# Side-chain changes in a minibinder against a bacterial flagellar protein

The target was a bacterial flagellar protein: MLNKINNIIINNPSQANKNTKQDNTINFADVLANKQSEMEVKFSGHAKERLRQQNITISATDLDKINDATKMAEKKGSKESLMLLRDLALVVNISNKTVITAVDKERQKDKIFTNIDSTIIL

The starting minibinder was: SDEDLVEFLEDILDDIEDVPDEEEMRMIFETILNIVVSNMGDEEEARRRRREFERRFERMLRRRRRQ

Backbone model:
């Protein structure tokens, strides 16, 4: 019997759909859940809600970039950072390794980007 | 400009009032406040704005707790 029930299956809604790579392109919540165990960076509930409200998609590759930038910023002694990812500005608490909110750059980027020295471009 | 940073902080303060977890709300506020005031060009205005927004945040917490 090949259906290893229990814990293996929780990542697939059904046995028919066990391709974890499709999960990476479905929506942010699924992508994050799949990648979270591999990352030190977390997303606050507020950040997740902002991304959902704005219908913003962050890919698994984007998450890797955010995680790597957070670790690098920590090594440099930064406590906070603004990270620019395409049309999105992420506010990151480096001390807690948490993305605390996300803002649409079209609405805010010139105001934020030009005034903040420690901005990281992903 | 410093005015743009203040507008950003005002937008965040309005945005976080509905965050259910007060510890999360405080983390968001403090992170944004630090980014804003650390990047203001006028040091005296930065200190004044820090105090102003800290008072506004505490008033928001008191209002929320009454609900």
């Amino acid at each position: 019997m090949l259906n290893k029930i229990n814990n293996i299956i929780i990542n697939n809604p059904s046995q028919a759909n066990k391709n974890t790579k499709q999960d990476n392109t479905i929506n942010f919540a699924d992508v994050l859940a799949n990648k979270q165990s591999e990352m030190e960076v977390k997303f606050s509930g507020h950040a997740k809600e902002r991304l959902r409200q704005q219908n913003i998609t962050i890919s698994a590759t984007d998450l890797d970039k955010i995680n790597d930038a957070t670790k690098m910023a920590e090594k440099k002694g930064s406590k906070e950072s603004l990270m620019l990812l395409r049309d999105l500005a992420l506010v990151v608490n480096i001390s807690n390794k948490t993305v605390i909110t996300a803002v649409d750059k079209e609405r805010q980027k010139d105001k934020i980007f030009t005034n903040i020295d420690s901005t990281i471009i992903l | 400009s410093d005015e743009d940073l203040v507008e950003f902080l005002e937008d965040i303060l309005d945005d976080i009032e509905d965050v259910p977890d007060e510890e999360e709300m405080r983390m968001i506020f403090e992170t944004i406040l630090n980014i804003v005031v650390s990047n203001m060009g006028d040091e005296e205005e930065a200190r004044r704005r820090r105090r102003e927004f800290e008072r506004r945040f505490e008033r928001m917490l008191r209002r929320r707790r009454r609900q």

All structures and binding outcomes here were predicted by computation, and none was measured in an assay.

Mutant 1. The Glu24Ala/Met27Ala/Thr31Ile variant's predicted affinity fell sharply from that of the starting design, the first baseline. In the binder's second helix, Glu24 had hydrogen-bonded to the backbone of target Gly45 and His46, Met27 had lain against target Asn96, Thr98 and Ile100, and Thr31 had hydrogen-bonded to target Asn93. The mutant could not be placed reliably, perhaps because its new side chains lacked both those polar groups and the reach of methionine.

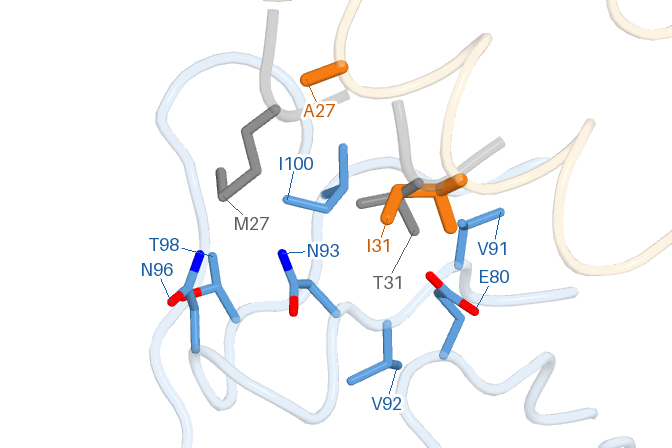
Thr31Ile and Met27Ala near target Asn93, Asn96, Thr98 and Ile100, with old side chains gray, new ones orange and target residues blue. Dashes in these pictures mark polar contacts in a single prediction; a bond that most other predictions lack is treated as absent in the text.

Mutant 2. Asp4Ala/Met27Leu/Ile35Leu was predicted to be a better binder and became the baseline. In the first helix, Ala4 gave up the aspartate's contact with target Lys111 and only grazed Ile112. Leu27 kept target Ile100, Leu35 met target Glu80 and Ile116 as isoleucine had, and binder Glu24 gained a hydrogen bond to target Ser44. Leucine suits a helix better than β-branched isoleucine does, which may have helped, but no single change could be credited.

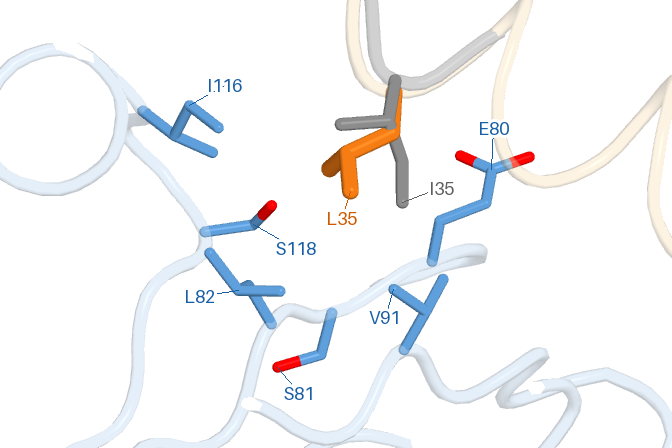
Ile35Leu among target Glu80, Ser81, Val91 and Ile116.

Mutant 3. With Ile16Arg/Thr31Gly/Leu35Pro in place, predicted binding dropped steeply, and no dependable pose emerged. Binder Ile16 had only brushed target His46, whereas Thr31 and Leu35 had together covered target Glu80, Asn93, Ile100 and Ile116. Glycine has no side chain to offer, and proline interrupts backbone hydrogen bonding, so the pair probably undermined the second helix as well as its contacts.

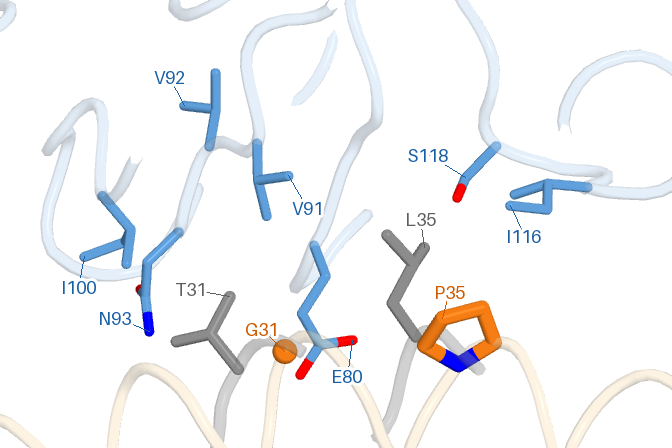
Leu35Pro and Thr31Gly overlaid on the baseline pose, near target Glu80, Asn93, Ile100 and Ile116.

Mutant 4. Computed against the baseline, Asp11Met/Asp18Glu was positive for binding, and both changes were carried forward. In the first helix, Met11 packed against target Arg107, replacing a backbone hydrogen bond. Methionine can lie along the aliphatic stem of an arginine, a possible source of the gain. Position 18 made no lasting contact with either side chain. Elsewhere, binder Leu27 reached target Asn96, while the hydrogen bonds from Glu24 to target Ser44 and from Asn34 to target Glu80 disappeared.

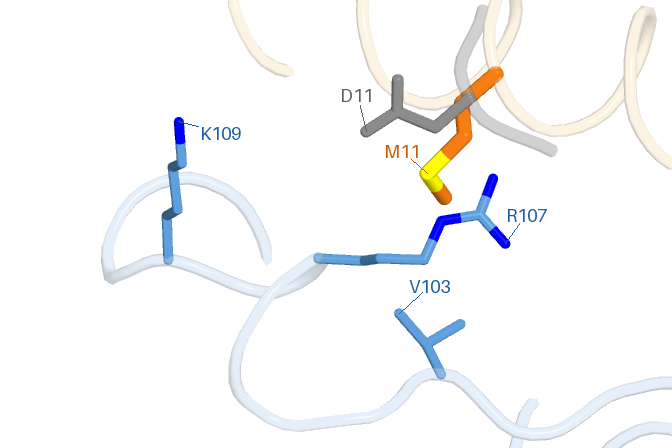
Asp11Met beside target Val103, Arg107 and Lys109.

Mutant 5. The Glu24Arg/Leu35Ile variant's predicted affinity decreased greatly, leaving its position on the target uncertain. Isoleucine at 35 had been compatible with binding in the starting model, so suspicion fell mainly on Arg24. A carboxylate can accept hydrogen bonds from the backbone amides of target Gly45 and His46, and arginine's positively charged donor group cannot take over that role.

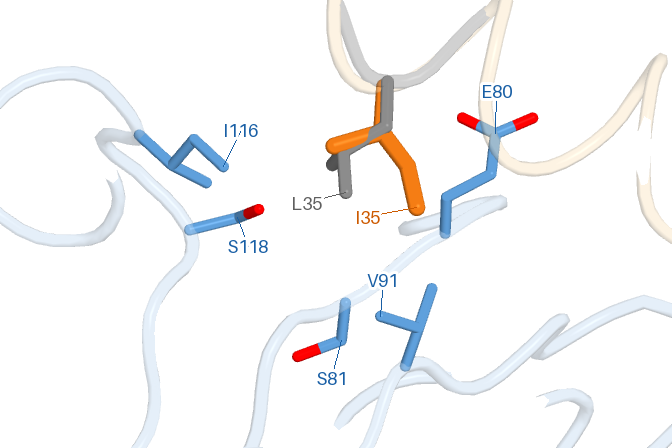
Leu35Ile overlaid on the baseline pose, near target Glu80, Val91 and Ile116.

Mutant 6. Asp15Glu/Ile32Ser was predicted to be roughly neutral, and the baseline stayed. Binder Glu15 retained the salt bridges to target Arg50 and Arg107 and added a hydrogen bond to His46. Ser32 lost the isoleucine's packing on target Val91 and scarcely reached Ile100, although binder Phe8 now met Val91 and Asn34 regained its bond to target Glu80. Either both changes were mild or their effects cancelled.

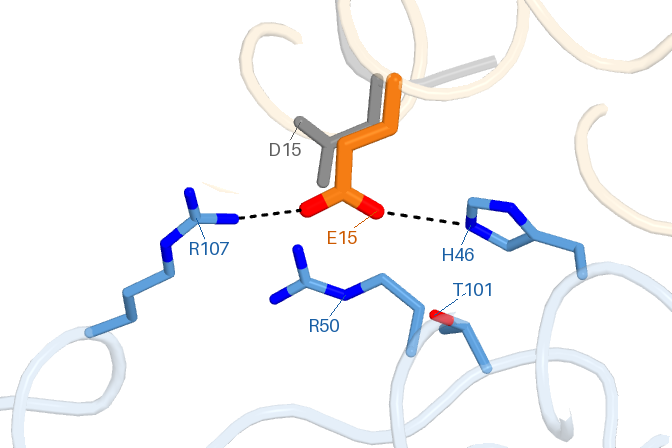
Asp15Glu with target His46, Arg50 and Arg107.

Mutant 7. With Leu5Ile/Leu35His in place, modelled binding fell a long way, and the complex had no trustworthy arrangement. The two binder leucines, one in each helix, had both rested on target Ile116. A polar imidazole at 35 may have suited that greasy side chain poorly, and branching close to the backbone at 5 may have spoiled the fit further.

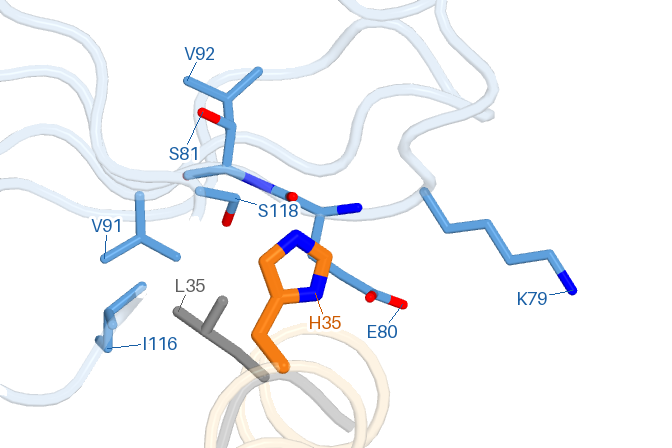
Leu35His overlaid on the baseline pose, near target Glu80, Ser81, Val91 and Ile116.

Mutant 8. The computed outcome for Glu7Thr/Asp15Glu/Glu24Ser was strongly negative relative to the baseline. Binder position 7 had no stable contact before or after, and Glu15 kept both salt bridges, though it no longer packed against target Arg50. Ser24 lost all of the glutamate's contacts with target Ser44, Gly45 and His46. Since Asp15Glu had been tolerated in mutant 6, the likeliest cause was that serine was too short to reach this backbone site.

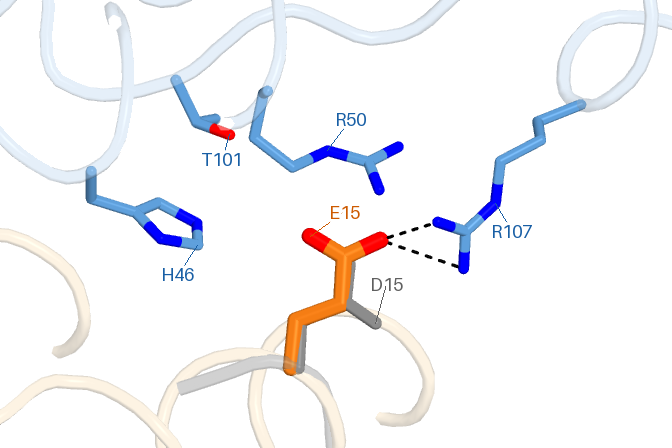
Asp15Glu near target His46, Arg50, Thr101 and Arg107.

Mutant 9. The Ala4Glu/Asn34Arg variant's expected affinity was much lower. Binder Glu4 packed against target Lys111, and Arg34 against target Glu80, but neither formed a salt bridge despite the complementary charges. The first helix also rearranged its contacts: Ser1 and Leu5 lost target Asn115, Phe8 exchanged target Ile112 for Leu82 and Lys111, and Ile12 settled onto target Thr101. This shift may have been costly, but the contacts did not clearly account for so large a drop.

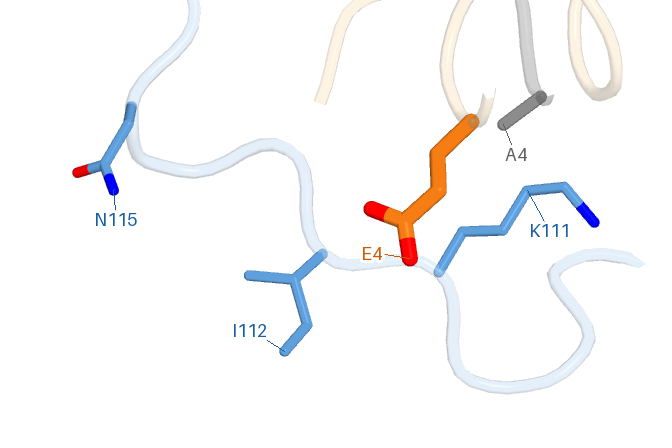
Ala4Glu beside target Lys111, Ile112 and Asn115.

Mutant 10. Ile12Val/Asp15Glu/Thr31Glu was predicted to be a far worse binder and yielded no credible pose. Binder Ile12 had made only glancing contact with target Thr101, and Glu15 had been tolerated before, which pointed to position 31. Threonine had fitted among target Glu80, Asn93 and Ile100 while hydrogen-bonding to Asn93. Glutamate would bring a longer side chain and a negative charge close to target Glu80.

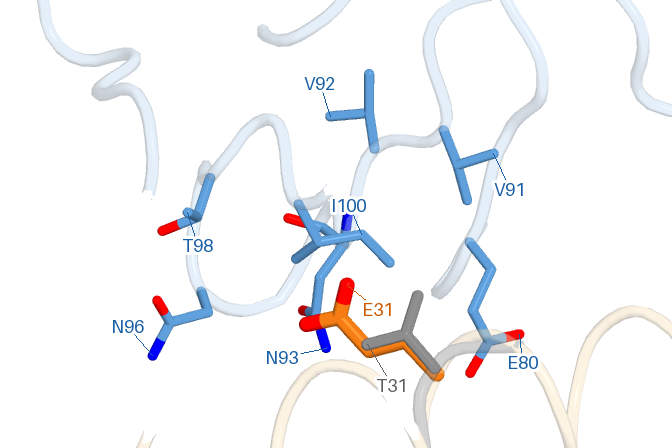
Thr31Glu overlaid on the baseline pose, near target Glu80, Asn93 and Ile100.

Mutant 11. With Ser1Gly/Phe8Leu/Ile28Val in place, predicted binding fell substantially. Binder Gly1 kept the hydrogen bond to target Asn115, which needed only backbone atoms, and Val28 still met target His46 and Ile100. Leu8 held on to target Ile112 but lost Val103, and Leu27 slipped away from target Asn96. Smaller side chains at 8 and 28 plausibly filled the hydrophobic interface less completely.

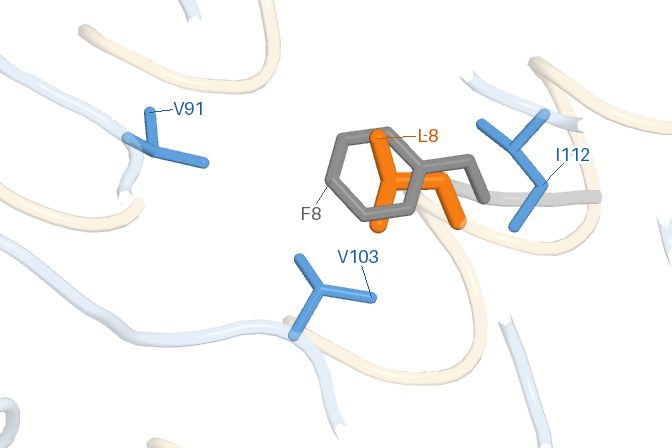
Phe8Leu among target Val91, Val103 and Ile112.

Mutant 12. Computed against the baseline, Leu5Val/Phe8Tyr/Ile12Gln was heavily unfavorable for binding. Val5 traded target Asn115 for Ile112 and Phe113, keeping Ile116. Tyr8 kept target Val103, swapped Ile112 for Phe113 and hydrogen-bonded to the backbone of Asp104, while Gln12 merely skimmed target Arg50 and Val103. Binder Ser1 lost its bond to target Asn115, Asp15 its salt bridge to Arg107, and Ile32 its contact with Val91. Adding polar groups to this hydrophobic face may have displaced the first helix.

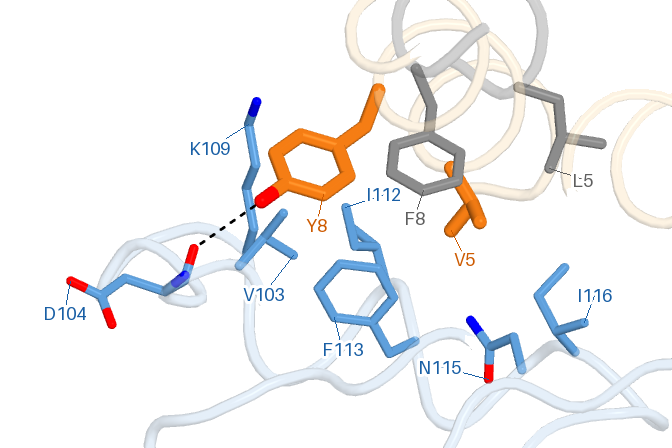
Phe8Tyr and Leu5Val with target Val103, Asp104, Ile112, Phe113 and Ile116.

Mutant 13. The Leu27Phe/Ile32Ala/Leu35Ile variant's predicted affinity decreased markedly. Phe27 added target Asn93 and Thr98 to the leucine's partners, Ile35 kept target Glu80 and Ile116, and Ala32 lost target Val91 and Ile100. Several hydrogen bonds even appeared elsewhere, so the contacts explained the result poorly. Shrinking position 32 had been tolerated in mutant 6, which suggested that the bulky ring, the return to isoleucine or the combination was responsible.

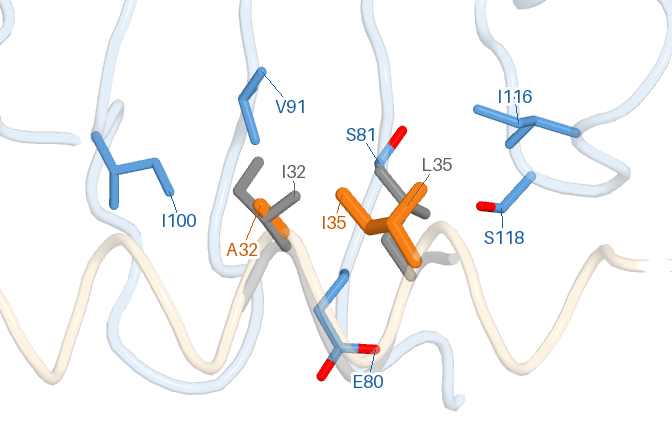
Leu35Ile and Ile32Ala near target Glu80, Val91, Ile100 and Ile116.

Mutant 14. Phe8His/Glu24Ile/Ile28Lys was expected to bind much more weakly, and no convincing complex was modelled. Histidine made the binder's contact with target Val103 and Ile112 more polar, isoleucine could not hydrogen-bond to target Gly45 and His46, and lysine put a charge where Ile28 had covered target Ile100. Any of these mismatches could have contributed.

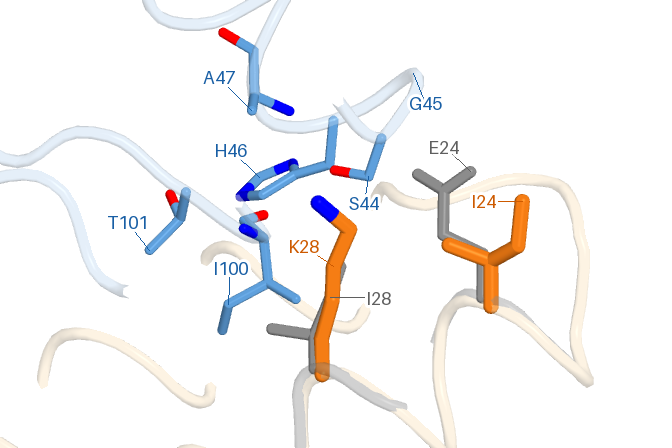
Ile28Lys and Glu24Ile overlaid on the baseline pose, near target Gly45, His46 and Ile100.

Mutant 15. With Ile12Met/Ile28Met/Gly41Arg in place, predicted binding rose, and this mutant became the baseline. Met12 packed against target Val103, whereas isoleucine had only brushed Thr101. Met28 kept target His46 and Ile100 and extended to Thr101. Arg41, in a binder loop, made no persistent contact. Binder Asn34 regained its bond to target Glu80 and Leu35 reached Ser81, while Ile32 lost Val91. The long, flexible methionines probably fitted the target's strand surface better, though neither was tested alone.

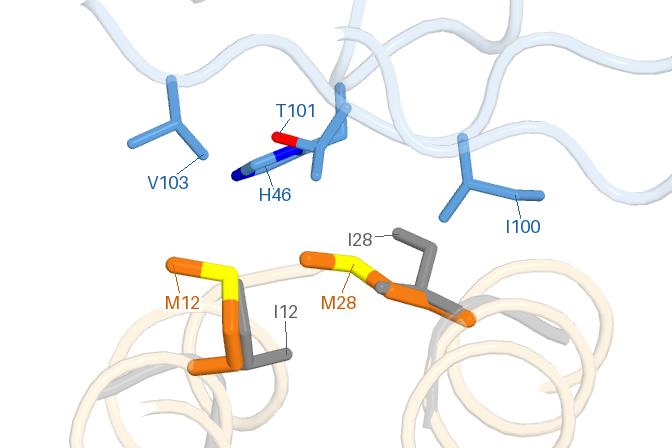
Ile28Met and Ile12Met with target His46, Ile100, Thr101 and Val103.

Mutant 16. The computed effect of Leu5Thr/Leu35Lys/Asn39Trp on binding was large and negative. Thr5 lost target Asn115 and Ile116 and barely reached Ile112. Lys35 stayed against target Glu80 and hydrogen-bonded to Ser118, but left Ser81 and Ile116. Trp39 spread over target Ile112, Phe113 and Ile116 at the expense of the asparagine's bond to the Asp117 backbone, and binder Ser1 lost its bond to target Asn115. The new contacts apparently could not replace the two leucines and the lost hydrogen bonds.

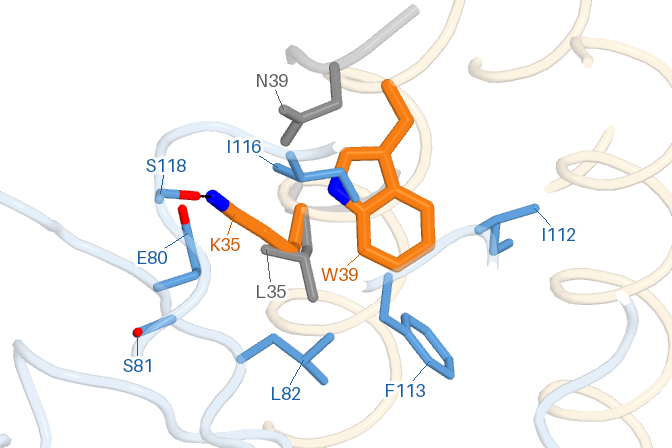
Leu35Lys and Asn39Trp near target Glu80, Ile112, Phe113, Ile116 and Ser118.

The best design was mutant 15, which carried Asp4Ala/Asp11Met/Ile12Met/Asp18Glu/Met27Leu/Ile28Met/Ile35Leu/Gly41Arg. It had a confidently modelled interface and was predicted to bind far better than the starting design.

Its sequence was: SDEALVEFLEMMLDDIEEVPDEEEMRLMFETILNLVVSNMRDEEEARRRRREFERRFERMLRRRRRQ

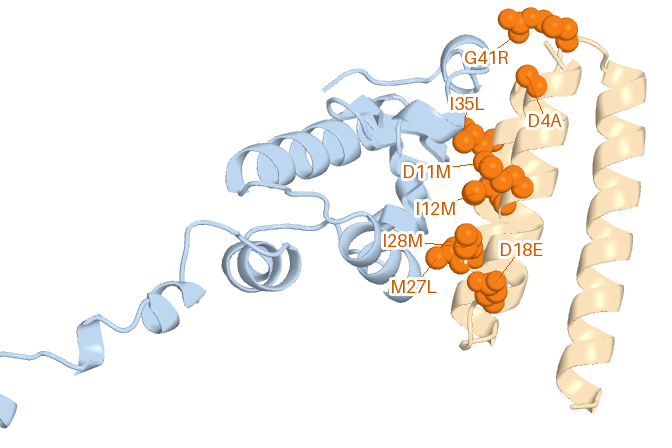
The final complex, with the target pale blue, the binder pale orange and side chains that differ from the start as orange spheres.

The predictions favored a hydrophobic binder face held in place by specific polar contacts. That face comprised Leu5 and Leu35 on target Ile116, Phe8 on target Ile112, Met12 on target Val103, and Leu27 and Met28 on target Ile100. The polar contacts were Glu24 to the backbone of target Gly45 and His46, Thr31 to target Asn93, and either acidic residue at 15 to target Arg50. Binder Ser1, Asn34 and Asn39 added hydrogen bonds to target Asn115, Glu80 and Asp117, respectively.

Every mutant that replaced binder Leu5, Phe8, Glu24, Thr31 or Leu35 was predicted to be far worse, although each carried other changes too. The models therefore argued for keeping these residues, and against β-branched side chains at 5, polar or charged ones at 8, 28 and 35, and glycine or proline within the second helix. Extra hydrogen bonds or nearby opposite charges did not by themselves improve predicted binding.